Target, a DUF721 domain-containing protein from Acidobacteriota: MSFRHVGNELQGLLSEWMEKPQSRGLVLGRIWEDAVGEAVSRHCRPLVFKDNVLTVEVTDLAWKPQLEAMSADLIRKVNTALGKPWVRRIVWVLDDEVQA

Starting design, a 68-residue minibinder: MTLEEQLAMHKAIATGLADILYRKKGEAADSTKNKKPPSDEMVLEFVTNILEFQDTFDKIEAVEKALA

Modelled complex:
Amino acid sequence: MSFRHVGNELQGLLSEWMEKPQSRGLVLGRIWEDAVGEAVSRHCRPLVFKDNVLTVEVTDLAWKPQLEAMSADLIRKVNTALGKPWVRRIVWVLDDEVQA
Amino acid sequence: MTLEEQLAMHKAIATGLADILYRKKGEAADSTKNKKPPSDEMVLEFVTNILEFQDTFDKIEAVEKALA
């Protein structure tokens, strides 16, 4: 069994979980942490995924311009892990009610 | 560590991850007729292992290219 074949089958499972609302958030959340790195993930988190748009909460205004500039790279990283172009656009929102 | 030694190490890691992932995939599809969705912990652990496998596979390809 080739490693490439194994990778393709595992991405199929991710697609199955992306189709279900109850698992979608967990899949995207974990892939997001990997894409931005653990340190940066403490300052942003995915809130909702709908119509190929990932809405991401930013907890610190200072981080928002930097993260917005990374949007294209983050979209590519997330879609590469999923194996197909699930995310088309990121919308960044500031949550002024988030506990630090 | 030589490129050949690195390649052997990465392949051993990828094989171990693949074995773990296929066992877990089979358990999730277990014929015991469990119709419940997988637990949050199972999903997160599985995704983590998949990401590690993808990274290791990329390393294998990079070393193989360097050896070619």

The site is mostly helical. Target Phe3, Val6, Leu10, Leu13, Leu14, Trp17, Leu26 and Ile31 provide a hydrophobic surface, accompanied by charged Arg4, Glu9 and Arg30. The binder's second helix makes most of the contacts, while its first meets the target's N-terminal stretch. Each mutant is made from, and compared with, the best design so far, called the incumbent. All structures and outcomes are computed predictions, with no experimental test behind them.

## Positions 38 and 57

Mutating Pro38 to Ile and Phe57 to Trp is expected to hurt. Loop residue 38 still only grazes target Trp17, and Trp57, on the second helix, keeps target Phe3 and Arg4. Other contacts shift, with binder Lys11 losing target Phe3 and binder Phe53 losing target Gly7. The larger ring may crowd this end, although neither mutation is isolated.

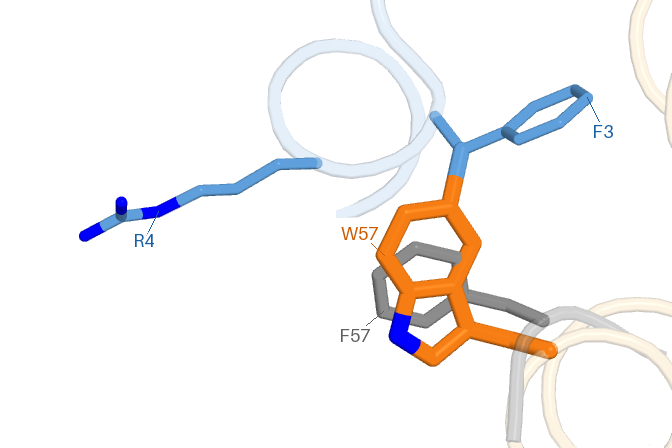
Phe57 to Trp, with the old side chain gray, the new one orange, and target Phe3 and Arg4 blue. Throughout, dashed lines are the polar contacts of just the one model drawn; the description keeps to bonds found in a majority of the models.

## Position 44

Leu44 to Trp is predicted to be harmless but no improvement. This second-helix residue exchanges target Leu26 for Gly29 and Arg30, apparently an even trade, and the starting design stands.

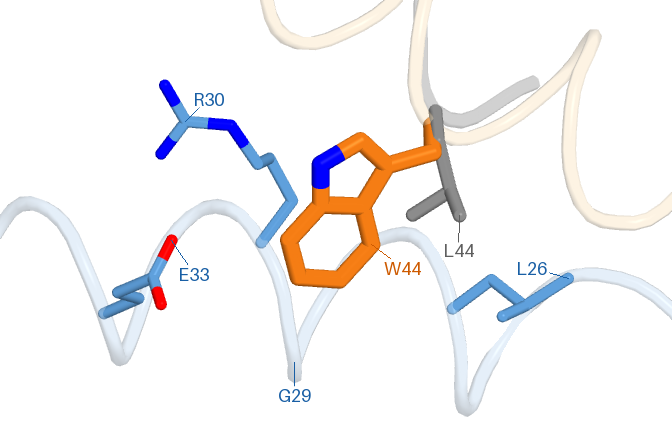
Leu44 to Trp beside target Leu26, Gly29, Arg30 and Glu33.

## Positions 47 and 53

Val47 to Thr with Phe53 to Met gives a better predicted binder, the new incumbent. Thr47, similar in shape to valine but more polar, keeps target Arg30 and trades Trp17 and Val27 for Ile31. Met53 retains target Gly7 and Leu10 but loses Phe3 and Val6. Binder Tyr22, Ala28 and Met42 gain target Leu10, Leu13 and Trp17, respectively, so the two second-helix mutations may help by reseating the binder.

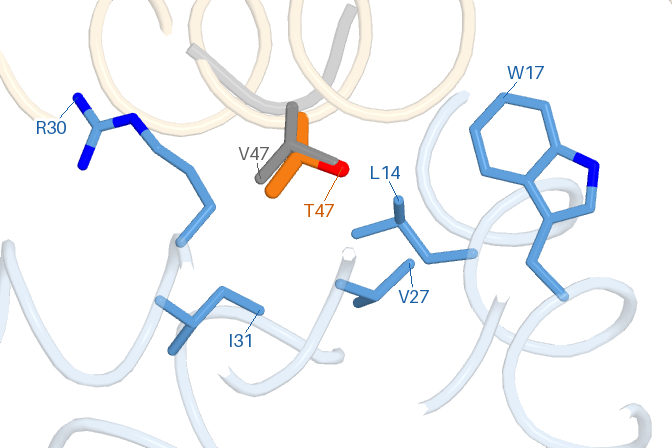
Val47 to Thr among target Trp17, Val27, Arg30 and Ile31.

## Position 57

Phe57 to Val is favored by the calculation and carried forward. Valine gives up target Gly7 but still meets Phe3 and Arg4. Binder Met53 moves from target Gly7 and Leu10 to Phe3, while binder Lys25 and Phe46 pick up target Leu10. A compact side chain may let the neighboring surfaces fit more closely.

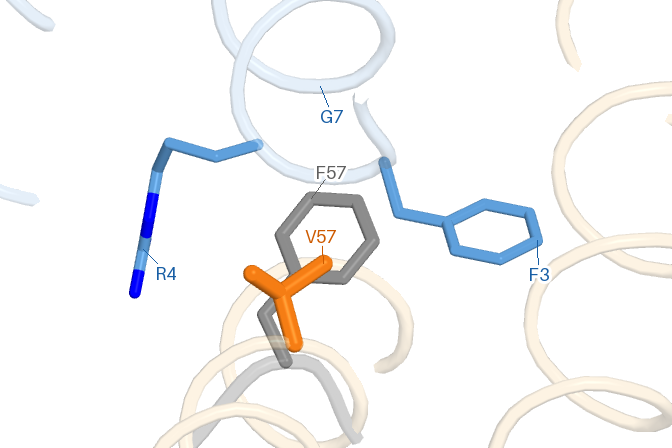
Phe57 to Val beside target Phe3, Arg4 and Gly7.

## Positions 40 and 53

Asp40 to Ile with Met53 to Asp is strongly disfavored by the calculation, and the complex cannot be modelled reliably. In the incumbent, Asp40 hydrogen-bonds to target Gln22 and Met53 lies against target Phe3 and Val6. Isoleucine cannot form that side-chain bond, and aspartate would bring charge to a hydrophobic patch. Either could be responsible.

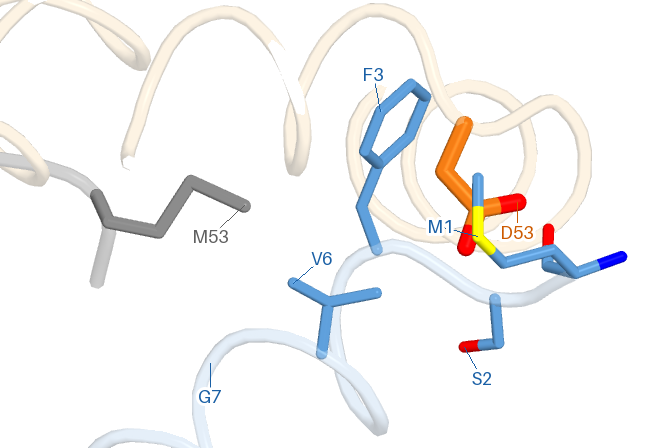
Met53 to Asp, laid onto the incumbent's pose, near target Phe3, Val6 and Gly7.

## Positions 54 and 60

Gln54 to Met with Ile60 to Val leaves the modelled interaction about as strong, and neither is kept. Residue 54 exchanges a hydrogen bond to the target Ala81 backbone for packing against target Arg4, Gly7 and Gln11, while the shorter Val60 loses target Phe3. Gains and losses along the second helix may cancel.

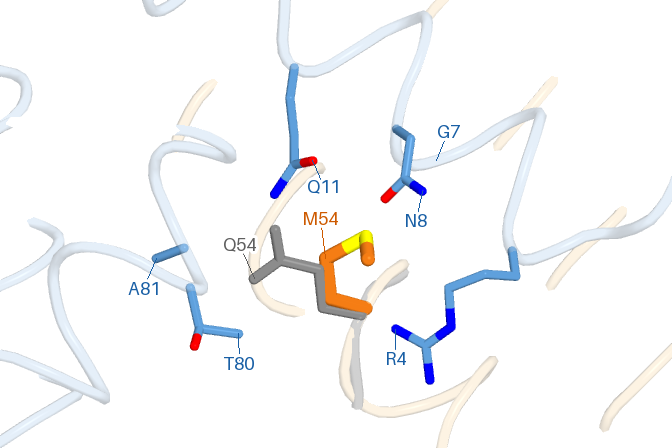
Gln54 to Met among target Arg4, Gly7, Gln11 and Ala81.

## Positions 14 and 50

Ala14 to Val with Ile50 to Ala gives a far poorer predicted binder. Residue 14, on the first helix, still touches target Phe3. On the second, Ile50 spans target Leu10, Gln11 and Leu14, whereas alanine scarcely reaches Leu14. Lost hydrophobic packing is the likelier cause, though Val14 may contribute.

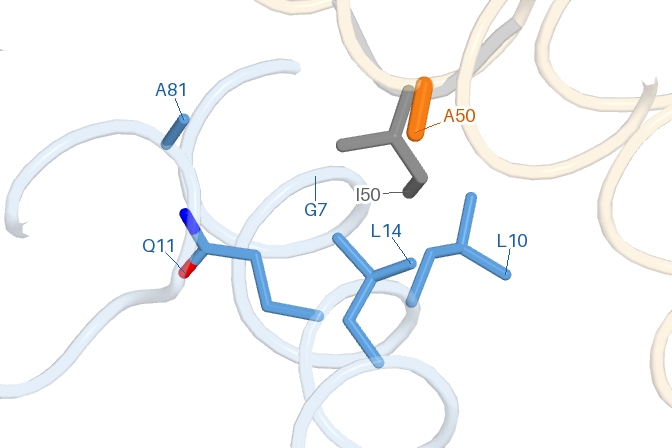
Ile50 to Ala facing target Leu10, Gln11 and Leu14.

## Positions 47 and 57

Thr47 to Asn with Val57 to Met is predicted to be very harmful. The mutant's placement is too uncertain to give contacts. Asparagine may be too polar for the spot beside target Arg30 and Ile31, or methionine too long beside target Phe3 and Arg4.

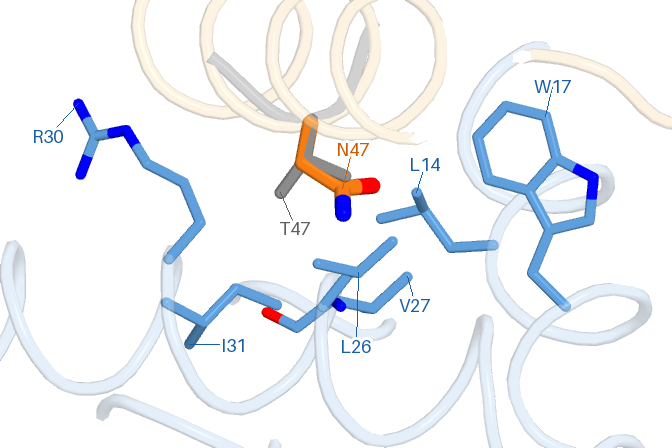
Thr47 to Asn, laid onto the incumbent's pose, near target Val27, Arg30 and Ile31.

## Positions 25 and 50

With Lys25 to Tyr and Ile50 to Tyr, the modelled interaction gets much weaker. Tyr25, on the first helix, keeps target Leu10 and adds Leu13. Tyr50 retains isoleucine's partners and hydrogen-bonds to target Gln11 and the Ala81 backbone. However, binder Gln54 loses its own bond to that backbone, and binder Met42 and Thr47 lose target Trp17 and Ile31, respectively. New hydrogen bonds need not improve an interface.

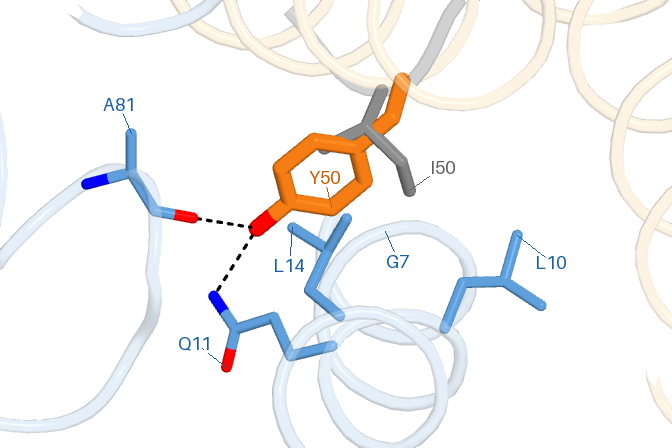
Ile50 to Tyr among target Leu10, Gln11, Leu14 and Ala81.

## Position 25

Lys25 to Tyr alone is expected to hurt badly, so it could account for the previous result. Here tyrosine gives up target Leu10 and finds no lasting partner. Binder Tyr22, Ala28 and Met42 also lose target Leu10, Leu13 and Trp17, respectively, suggesting that the rigid ring disturbs the wider fit.

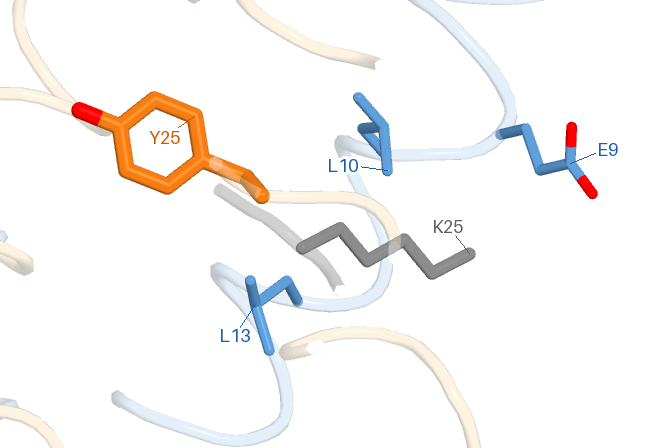
Lys25 to Tyr near target Glu9, Leu10 and Leu13.

## Positions 42 and 53

Met42 to Leu with Met53 to Phe is predicted to be helpful, and both enter the incumbent. Leu42 has less contact with target Trp17 than methionine does, while the restored Phe53 keeps target Phe3 and Val6 and adds Gly7. A flat ring plausibly suits the surface that glycine leaves open, but the credit cannot be divided between the mutations.

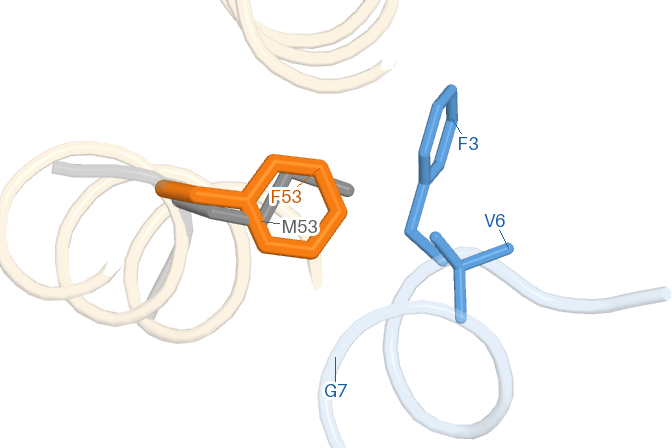
Met53 to Phe beside target Phe3, Val6 and Gly7.

## Position 43

Val43 to Phe makes a poorer predicted binder. This second-helix residue keeps target Trp17 and Leu26 and adds Ser23, but binder Ala28, Pro38 and Ile50 lose target Leu13, Trp17 and Gln11, respectively. The extra bulk may wedge the surfaces apart.

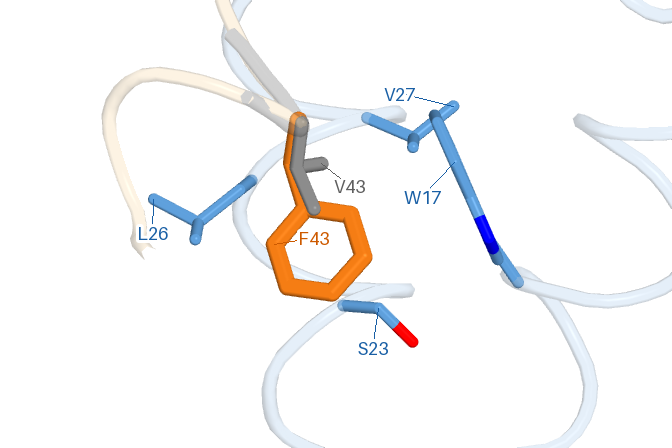
Val43 to Phe among target Trp17, Ser23, Leu26 and Val27.

## Positions 11 and 25

Lys11 to Arg with Lys25 to Arg is predicted to be neutral, and the incumbent stands. Residue 11, on the first helix, still lies against target Phe3. Arg25 keeps target Leu13, adds Leu10 and forms a salt bridge with Glu9, whose benefit may be offset by the cost of shedding water.

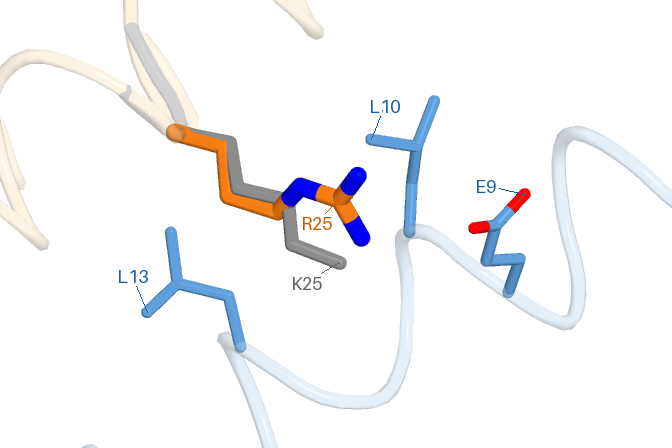
Lys25 to Arg near target Glu9, Leu10 and Leu13.

## Positions 25 and 50 revisited

Lys25 to Gln with Ile50 to Phe is neither favored nor disfavored by the calculation, and is not kept. Both residues retain their partners, with Gln25 adding target Leu10 and Phe50 adding target Gly7. The hydrogen bond from binder Gln54 moves along the target backbone from Ala81 to Thr80, possibly accommodating the ring.

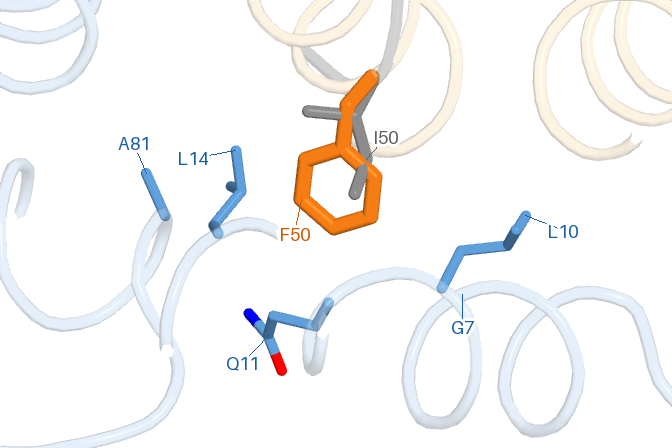
Ile50 to Phe among target Gly7, Leu10, Gln11 and Leu14.

## Position 25 revisited

Lys25 to Leu is expected to make little difference, and lysine stays. Either side chain rests against target Leu13, which suggests that this contact uses lysine's hydrocarbon stem and does not need its charge.

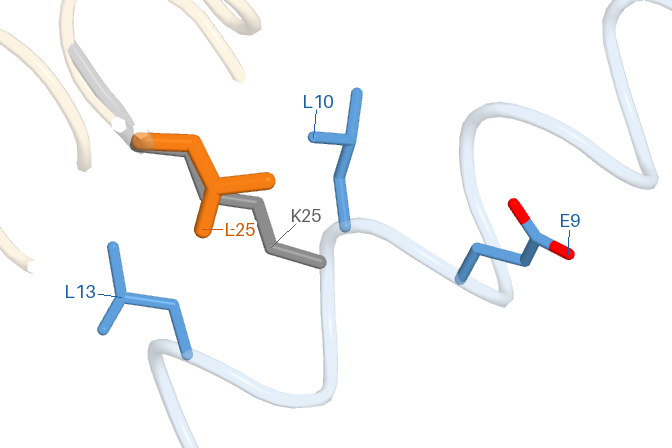
Lys25 to Leu near target Glu9, Leu10 and Leu13.

## Positions 30 and 50

Asp30 to Lys with Ile50 to Phe is predicted to be harmless but does not displace the incumbent. Residue 30, on the first helix, has no persistent target contact with either charge. Phe50 again adds target Gly7, with the same shift of binder Gln54, supporting the view that this ring is tolerated.

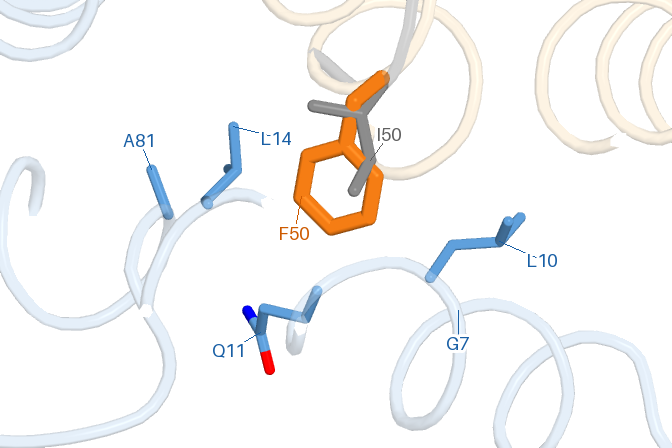
Ile50 to Phe beside target Gly7, Leu10, Gln11, Leu14 and Ala81.

## What the predictions favor

The best design carries Met42 to Leu, Val47 to Thr and Phe57 to Val, and is a far better predicted binder than the start, with a confidently modelled interface.

Its sequence: MTLEEQLAMHKAIATGLADILYRKKGEAADSTKNKKPPSDELVLEFTTNILEFQDTVDKIEAVEKALA

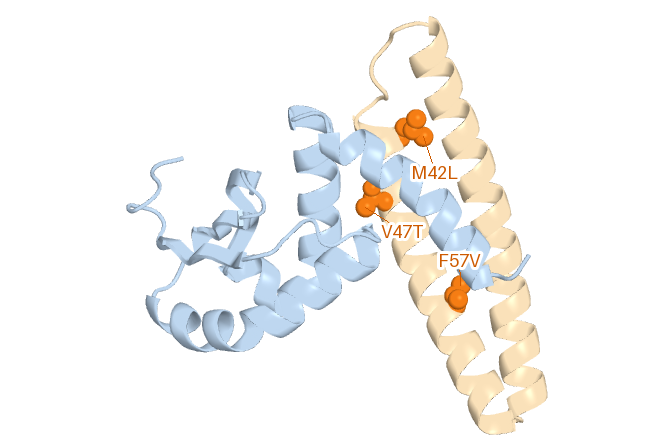
The final complex, with the target pale blue, the binder pale orange and side chains that differ from the start as orange spheres.

The predictions favor a mainly hydrophobic second helix with closely matched side-chain sizes. Binder Phe46 and Ile50 cover target Leu10 and Leu14, and phenylalanine also appears acceptable at 50. Around target Phe3, the best combination is phenylalanine at 53 with compact valine at 57. Valine is also preferred to phenylalanine at 43, against target Trp17 and Leu26, while small, branched Thr47 joins binder Leu51 at target Arg30 and Ile31.

Polar contacts complete the modelled interface. Binder Tyr22, Asp40, Thr48 and Gln54 hydrogen-bond to target Glu9, Gln22, Arg30 and the Ala81 backbone, respectively, and binder Asp58 and Glu61 pair with target Arg4. Binder position 25 accepts flexible side chains, charged or not.

The clearest things to avoid are tyrosine at 25 and phenylalanine at 43, each disfavored on its own. Paired mutations also argue, less directly, against alanine at 50, aspartate at 53, asparagine at 47, isoleucine at 40 and large side chains at 57.